# Fitting a nanobody to a ribonuclease P protein

How does a binder grip a surface that mixes positive charge with oily side chains? The target, the ribonuclease P protein component from the Parcubacteria group, poses this problem where a helix bearing lysine and arginine lies beside a β-strand. Covering such a site displaces water from charged groups and backbone, and the binder must offer something in return.

Target sequence: MPLHFSLRSTPMEATSFIISVSKKVSKKAVVRNTIKRRIRAILKEFKPSLKAAKYLLIVKPGAELVKGPELKSELGTLFKL

Starting nanobody: QVQLAETGGGLVQPGGARTLSCAASESIVPITDLGWYRQAPGKPRELVAEISRSGSIKYGDSLKGRFTISRDNAANTVNLQMNNLAPEDTALYYCNAETPYGEAQIWYWGQGTQVTVSS

Folding the sequences together gives this model.
């Protein structure tokens, strides 16, 4: 059970991602963009395994503190094929 | 809609060399992260090489030193130079492009080009 993320997906021919980070997570844009950058880096590692879909990834409060192996573990659980 | 077309595949002898090329249907290469992936029969798809829009390069762990990725923004292409090929390099090689579109990031895949290394 990922604590800091939820995911919606719709099958599509090309894969697309929207990473939604509201101001409830952080009012600072630099923090919100850092979260998106961390997530995108891990998604590149998942790229060979992901099915083609339109993904909406919703970031929950507390995610600003999740990084490195913990972040990869939570995202891995979220995208378990 | 962007389309990617790989060329340069075929049969090659062990120890040989081959250059793969990938052309994009639209002039997106300057704003796009580009990469090559491969899938051998019965194995998962794996990263071969990627080059960011800023020029940063990453290679797959098992491929270090034998393969070189480059981009030609004017020609709208990405190339993969493969040297000292071995039978384990036999695979379908895919071009991949990752580009922003509004708030989204979009991944495009080519159909792949087969490289077969045989004695």
């Amino acid at each position: 059970m990922p604590l800091h993320f939820s995911l919606r997906s719709t099958p599509m021919e090309a894969t697309s991602f929207i990473i939604s980070v509201s101001k409830k997570v952080s009012k600072k844009a630099v923090v919100r963009n850092t979260i998106k950058r961390r997530i995108r880096a891990i998604l590149k590692e998942f790229k060979p395994s992901l099915k083609a879909a339109k993904y909406l990834l919703i970031v929950k409060p507390g995610a600003e503190l999740v990084k490195g192996p913990e972040l990869k573990s939570e995202l891995g659980t979220l995208f378990k094929l | 809609q962007v389309q990617l077309a790989e060329t340069g595949g075929g049969l090659v002898q062990p120890g040989g060399a081959r250059t793969l090329s990938c052309a994009a249907s639209e002039s997106i290469v300057p704003i796009t992260d580009l990469g090559w992936y491969r899938q051998a029969p019965g194995k998962p798809r794996e990263l071969v090489a990627e080059i960011s829009r800023s020029g940063s390069i990453k290679y797959g762990d098992s491929l270090k030193g034998r393969f070189t990725i480059s981009r030609d923004n004017a020609a709208n292409t990405v190339n993969l130079q493969m040297n000292n090929l071995a039978p384990e390099d036999t695979a379908l090689y895919y071009c991949n492009a990752e580009t922003p579109y509004g708030e989204a990031q979009i991944w495009y895949w080519g159909q792949g080009t087969q490289v077969t290394v045989s004695s």

All structures and changes in binding described here are computed, with no laboratory measurement behind them. Each design edits the template, meaning the best nanobody so far. Residues are numbered sequentially along each chain, without an antibody numbering scheme.

## Design 1

What does p.Asn96Asp, in the binder's CDR3 loop, do?

Result: It is predicted to destabilize the complex. Asn96 hydrogen-bonds to target Lys47 and rests against it, whereas aspartate forms salt bridges with target Arg40 and Lys44. The binder shifts, breaking its Asp33 bridge to target Lys44 and its Tyr37 contacts with target Lys47 and Pro48. The new charge seems to pull it out of a better arrangement.

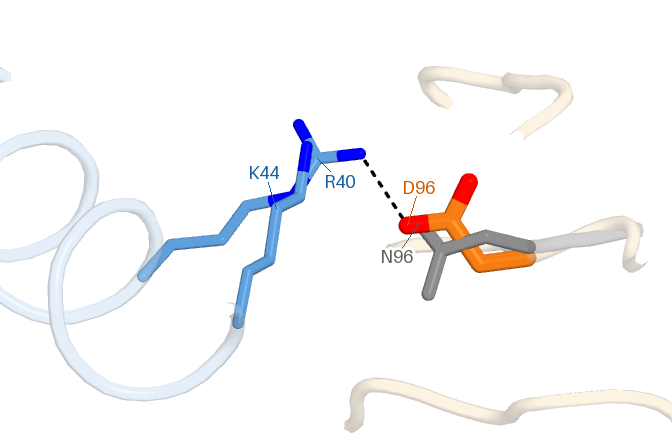
The p.Asn96Asp site, with the old binder laid onto the new pose, the old side chain gray, the new one orange, and target Arg40 and Lys44 blue. These views use one predicted model apiece and draw its polar contacts as dashes; the text counts only contacts that most of the models share.

## Design 2

How do p.Glu98Gln and p.Ile106Phe fare together in CDR3?

Result: The design is predicted to bind far more weakly. Glutamine removes the charge that pairs Glu98 with target Lys47, while phenylalanine enlarges a residue that only grazes target Ala14, Thr15 and Ser16. No reliable pose emerges, and the blame cannot be divided.

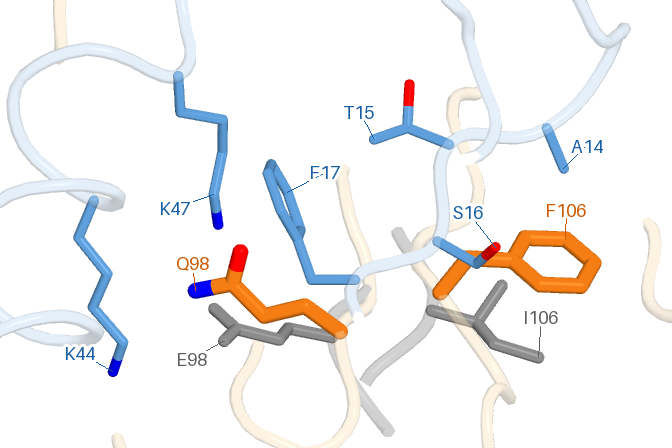
Edits p.Glu98Gln and p.Ile106Phe, laid onto the earlier pose, with target Ala14, Thr15, Ser16 and Lys47.

## Design 3

What follows when p.Trp107Met trades a CDR3 ring system for a flexible chain?

Result: Predicted binding is about the same, and the template stays. Trp107 lies against target Thr15, Phe17, Leu43, Lys47 and Leu50. Methionine keeps only the Thr15 and Lys47 contacts, including the backbone hydrogen bond to Thr15, which suggests these may be the ones that matter most.

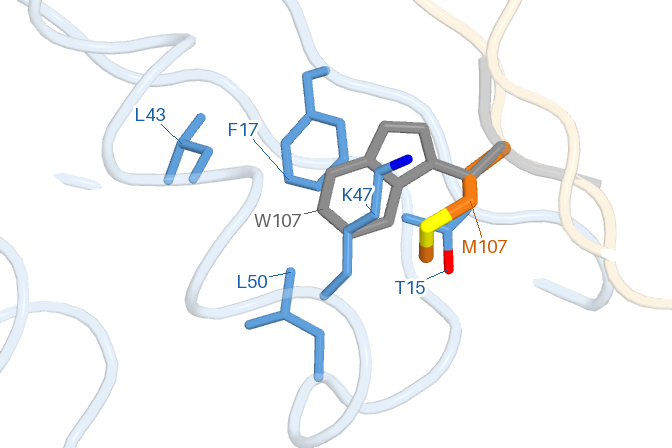
The p.Trp107Met site among target Thr15, Phe17, Leu43, Lys47 and Leu50.

## Design 4

How does the complex respond to p.Asn96Tyr?

Result: The nanobody is predicted to bind more weakly. The small amide that hydrogen-bonds to target Lys47 gives way to a large ring. Bulk may be the difficulty, but the binder's placement is too uncertain to tell.

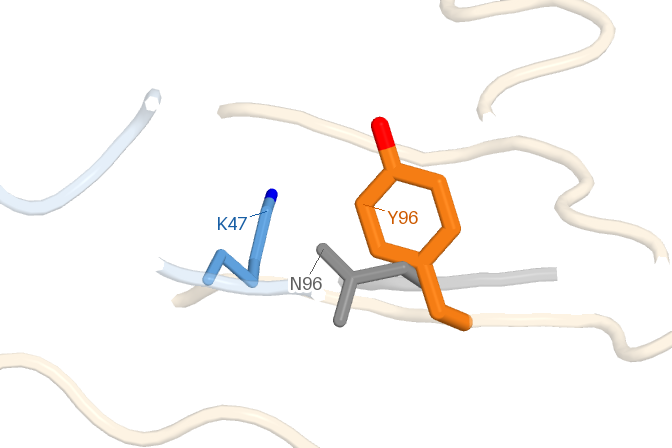
The p.Asn96Tyr site beside target Lys47.

## Design 5

What comes of combining p.Ile106Phe with p.Tyr108Ala in CDR3?

Result: The pair is predicted to destabilize the complex greatly. Ile106 only brushes target Ala14 through Ser16, and Tyr108 only target Ala14, yet the edited binder finds no dependable pose. Such faint contacts do not explain the loss. Phe106 is shared with design 2, making it a suspect, though neither design isolates it.

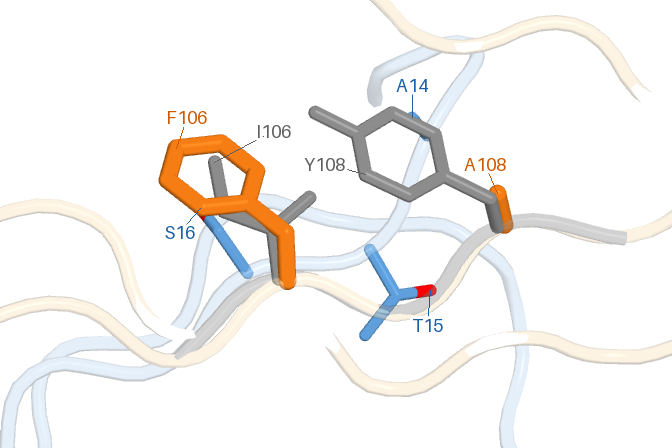
Edits p.Ile106Phe and p.Tyr108Ala near target Ala14, Thr15 and Ser16.

## Design 6

What about the CDR3 neighbors p.Gln105Glu and p.Ile106Leu?

Result: Weaker binding is predicted. Position 105 keeps its backbone hydrogen bond to target Phe17 but stops leaning on target Arg40, despite now carrying the opposite charge. Leu106 settles against target Ser16, which apparently does not compensate.

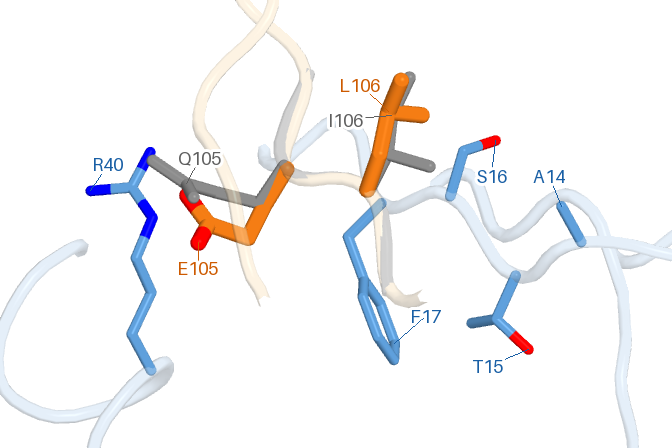
Edits p.Gln105Glu and p.Ile106Leu with target Ser16, Phe17 and Arg40.

## Design 7

What happens with p.Lys58Arg in CDR2 and p.Pro100Ile in CDR3?

Result: The design is predicted to bind more tightly and becomes the template. Neither original residue touches the target steadily. Arg58 now lies against target Lys44, despite their like charges, and Ile100 grazes target Arg40. Elsewhere, binder Glu103 gains a salt bridge to target Lys36, and binder Gln105 presses on target Phe17. Removing proline may let CDR3 settle differently, but neither edit can be credited alone.

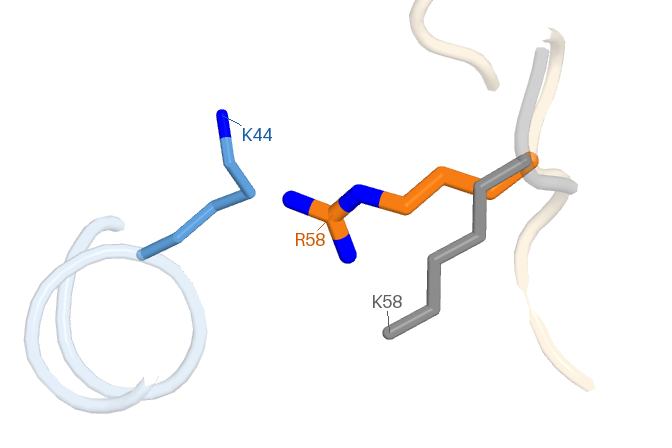
The p.Lys58Arg site beside target Lys44.

## Design 8

Does a polar side chain, introduced by p.Ile100Gln, change matters?

Result: Predicted stability is essentially unchanged, so Ile100 stays. Either side chain only skims target Arg40. The bridge from binder Glu103 to target Lys36 and the packing of binder Gln105 against target Phe17 both vanish, so they probably do not explain the previous gain by themselves.

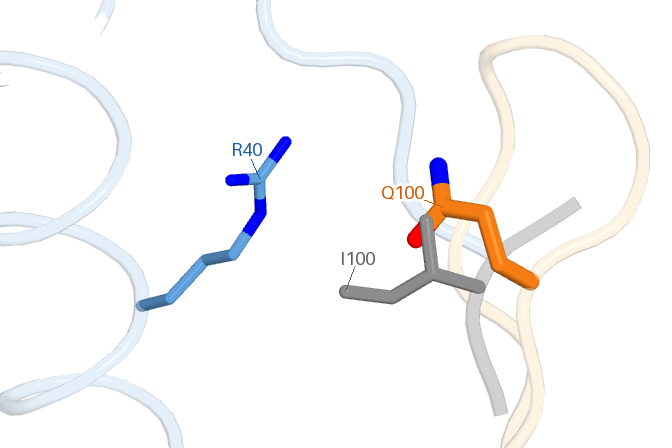
The p.Ile100Gln site beside target Arg40.

## Design 9

How do p.Pro30Leu in CDR1 and p.Gln105Phe in CDR3 affect the complex?

Result: They are predicted to stabilize it, and both enter the template. Phe105 retains the backbone bond to target Phe17 and the packing against Phe17 and Arg40, and also reaches target Ile19 and Leu43. Binder Arg58 stops resting on target Lys44, and binder Glu98 loses its bridge to target Lys47. Position 30 has no steady contact before or after, so nonpolar burial at 105 is the likelier cause, though the edits are not separated.

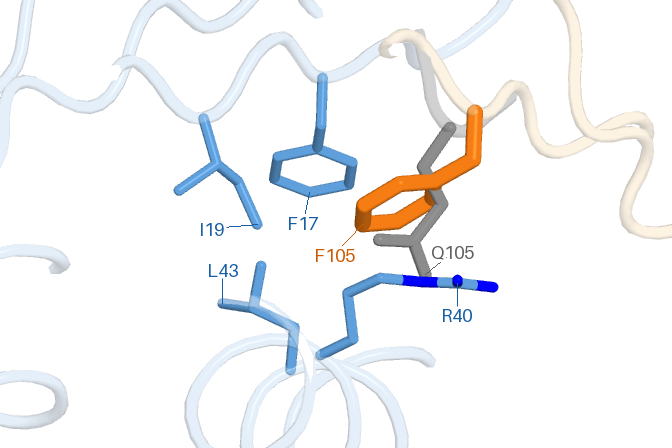
The p.Gln105Phe site among target Phe17, Ile19, Arg40 and Leu43.

## Design 10

What do the branched side chains of p.Asn96Ile and p.Ala104Thr bring to CDR3?

Result: This design is predicted to bind more weakly. Ile96 still touches target Lys47, but its side chain cannot hydrogen-bond. Thr104 rests on target Ile18, where alanine merely grazes Phe17 and Ile18. Depriving the lysine of a polar partner plausibly outweighs that added contact.

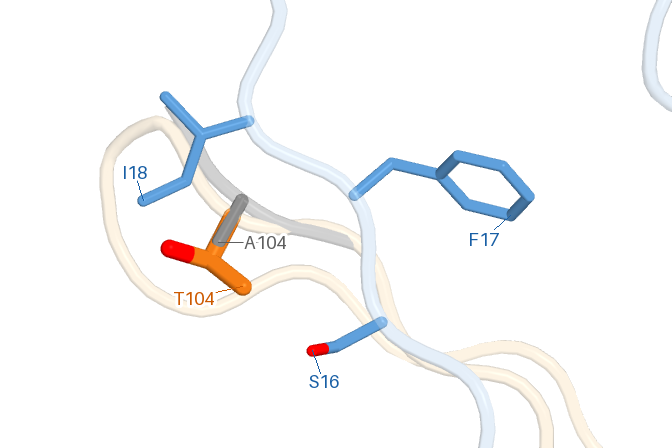
The p.Ala104Thr site with target Ser16, Phe17 and Ile18.

## Design 11

What if p.Phe105Arg and p.Trp107Gln make both aromatic positions polar?

Result: A large destabilization is predicted. The binder adopts a different pose, giving up its backbone bonds to target Phe17 and Thr15 and its packing around target Leu43. Arg105 instead pairs backbones with target Ser9, and Gln107 hydrogen-bonds to the backbone of target Leu78. The original nonpolar patch probably suits this polar pair poorly.

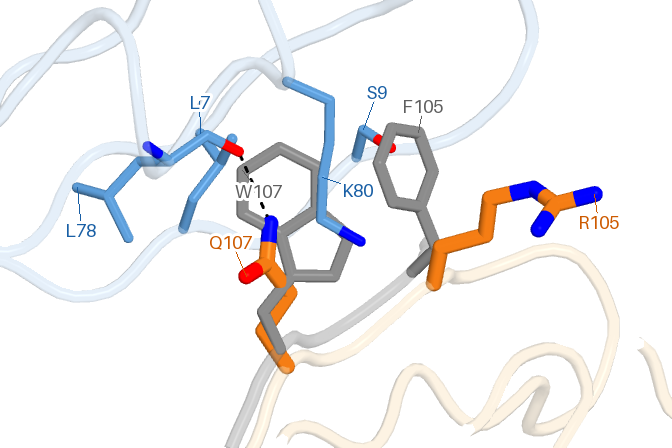
Edits p.Phe105Arg and p.Trp107Gln, with the old binder laid onto the new pose, near target Leu7, Ser9, Leu78 and Lys80.

## Design 12

What is the effect of removing a side chain with p.Phe105Gly?

Result: The edit is predicted to destabilize the complex. The backbone bond to target Phe17 survives, but packing against target Phe17, Ile19, Arg40 and Leu43 disappears. This lone edit suggests that the side chain itself contributes, although glycine may also loosen the loop.

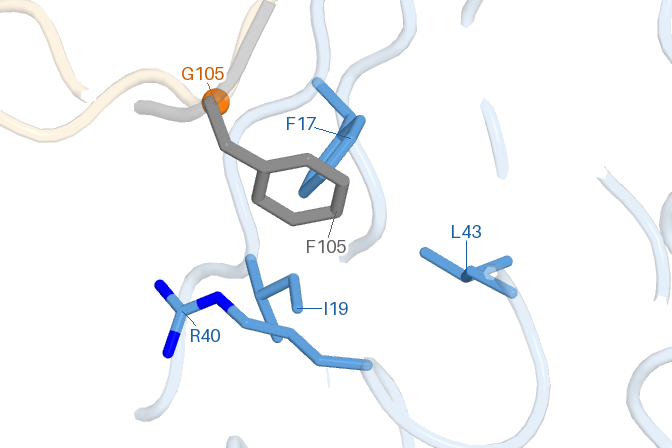
The p.Phe105Gly site with target Phe17, Ile19, Arg40 and Leu43.

## Design 13

Where do p.Glu103Trp and p.Ala104Ser in CDR3 lead?

Result: The nanobody is predicted to bind more weakly. In this template, both original residues lightly touch target Phe17 and Ile18, as Ser104 still does. Trp103 lies against target Lys36, and binder Asp33 gains a salt bridge to target Arg40. These added contacts leave the decline unexplained.

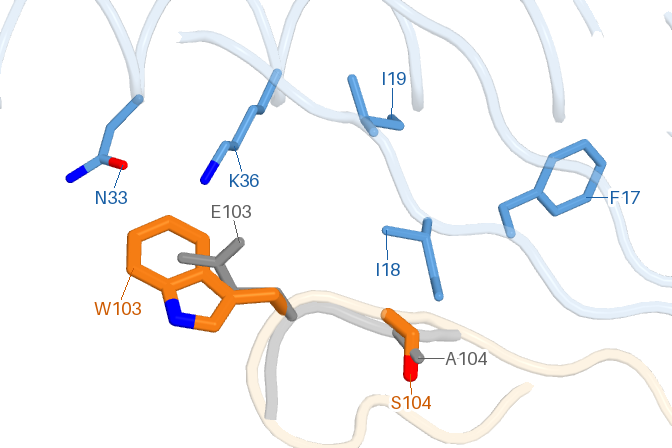
Edits p.Glu103Trp and p.Ala104Ser near target Phe17, Ile18 and Lys36.

## Design 14

How does p.Asn96Tyr behave alongside p.Glu103Asp?

Result: Much weaker binding is predicted. Tyr96 preserves the hydrogen bond and packing with target Lys47. Asp103 adds a backbone bond to target Ile19 and a salt bridge to target Lys36, while binder Tyr108 comes off target Ala14. The contacts hardly account for so large a drop, but together with design 4 it suggests that tyrosine fits position 96 poorly even when hydrogen-bonded.

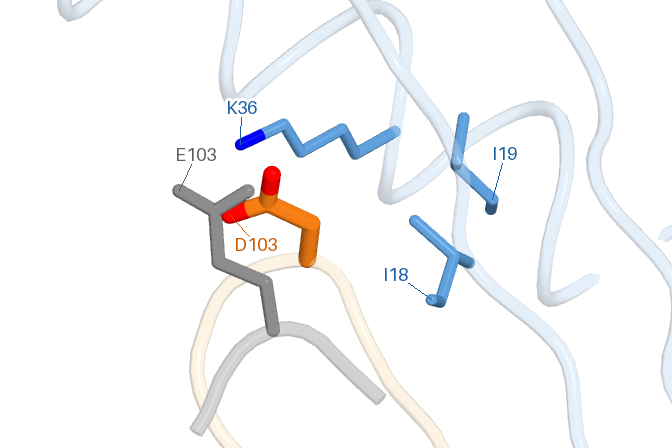
The p.Glu103Asp site with target Ile18, Ile19 and Lys36.

## Design 15

What changes with p.Phe105Met?

Result: The complex is predicted to be about as stable, and the template keeps Phe105. Methionine holds the backbone bond to target Phe17 and covers Phe17, Arg40 and Leu43, missing only target Ile19. Binder Glu98 regains its bridge to target Lys47. A sizeable nonpolar side chain seems sufficient here, aromatic or not.

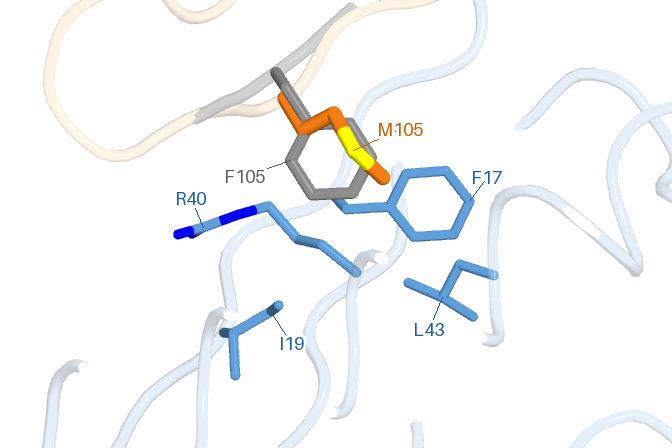
The p.Phe105Met site among target Phe17, Ile19, Arg40 and Leu43.

## Design 16

What does p.Ile106Leu do on its own?

Result: Predicted binding holds about level, and Ile106 remains. Both isomers rest against target Ser16, so the branch point seems unimportant. This points toward p.Gln105Glu as the liability in design 6, although the template has since changed.

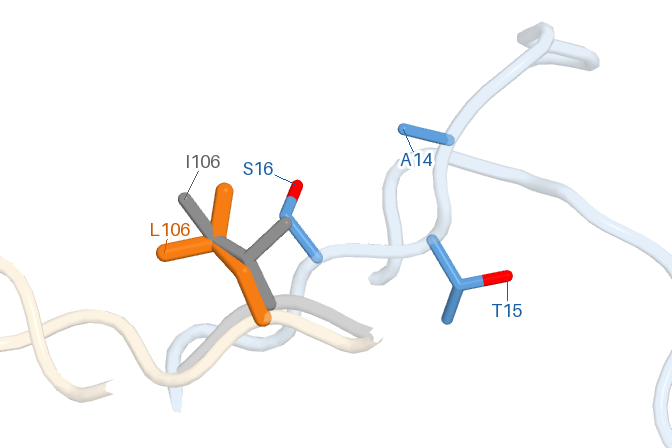
The p.Ile106Leu site beside target Ala14, Thr15 and Ser16.

## Design 17

What happens when p.Glu98Ser replaces an acid with a small hydroxyl side chain?

Result: The edit is predicted to stabilize the complex and joins the template. Glu98, by now bridged to target Arg40, gives way to a serine that hydrogen-bonds to target Lys47. Binder Asp33 and Phe105 close in on target Lys44, while binder Phe105, Ile106 and Tyr108 lose their packing against target Ile19, Ser16 and Ala14, respectively. The shorter side chain may let the binder sit more snugly against the helix.

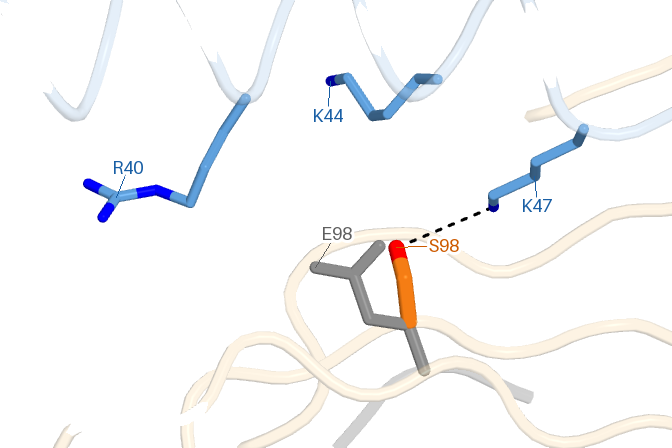
The p.Glu98Ser site with target Arg40, Lys44 and Lys47.

## Design 18

How do p.Glu103Val and p.Trp107Lys fare?

Result: The design is predicted to bind far more weakly and is set aside. Glu103 only grazes target Phe17 and Ile18, whereas Trp107 spreads across the nonpolar patch and target Lys47. Lysine there could lose packing and repel that charge, but with paired edits and no trustworthy pose, this remains an inference.

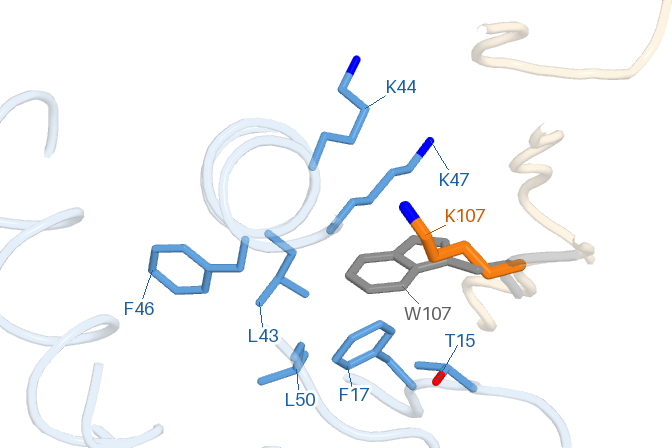
Edit p.Trp107Lys, laid onto the earlier pose, with target Thr15, Phe17, Leu43, Lys47 and Leu50.

## What does this target want from a binder?

Design 17 is the best overall and is predicted to bind far more tightly than the starting nanobody, with a confidently modelled interface. It carries p.Pro30Leu, p.Lys58Arg, p.Glu98Ser, p.Pro100Ile and p.Gln105Phe.

Final sequence: QVQLAETGGGLVQPGGARTLSCAASESIVLITDLGWYRQAPGKPRELVAEISRSGSIRYGDSLKGRFTISRDNAANTVNLQMNNLAPEDTALYYCNASTIYGEAFIWYWGQGTQVTVSS

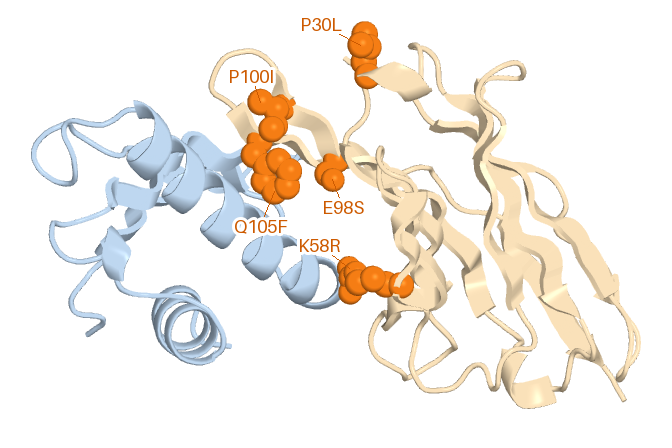
The whole final complex, with the target pale blue, the binder pale orange, and side chains that differ from the start as orange spheres.

The predictions favor a CDR3 whose backbone pairs with the target strand, joining binder 105 to target Phe17 and binder 107 to target Thr15. Both positions suit large nonpolar side chains: phenylalanine at 105 and tryptophan at 107 cover target Phe17 and Leu43, and methionine does about as well at either.

Next to target Lys47, the predictions favor compact, neutral hydrogen-bonding partners, namely binder Asn96 and Ser98. The salt bridges come from outside CDR3, linking binder Asp33 to target Lys44 and binder Glu50 to target Lys47. Framework residues Tyr37, Arg45 and Trp109 cover the target helix around Lys47 and Pro48, and binder Ile100 rests on target Arg40.

The predictions disfavor aspartate or tyrosine at binder 96 and glycine at 105. On the less certain evidence of paired edits, they also discourage isoleucine at 96, charge at 105, polar replacements at 107 and phenylalanine at 106. Even on this positively charged surface, an added salt bridge does not by itself mean tighter predicted binding.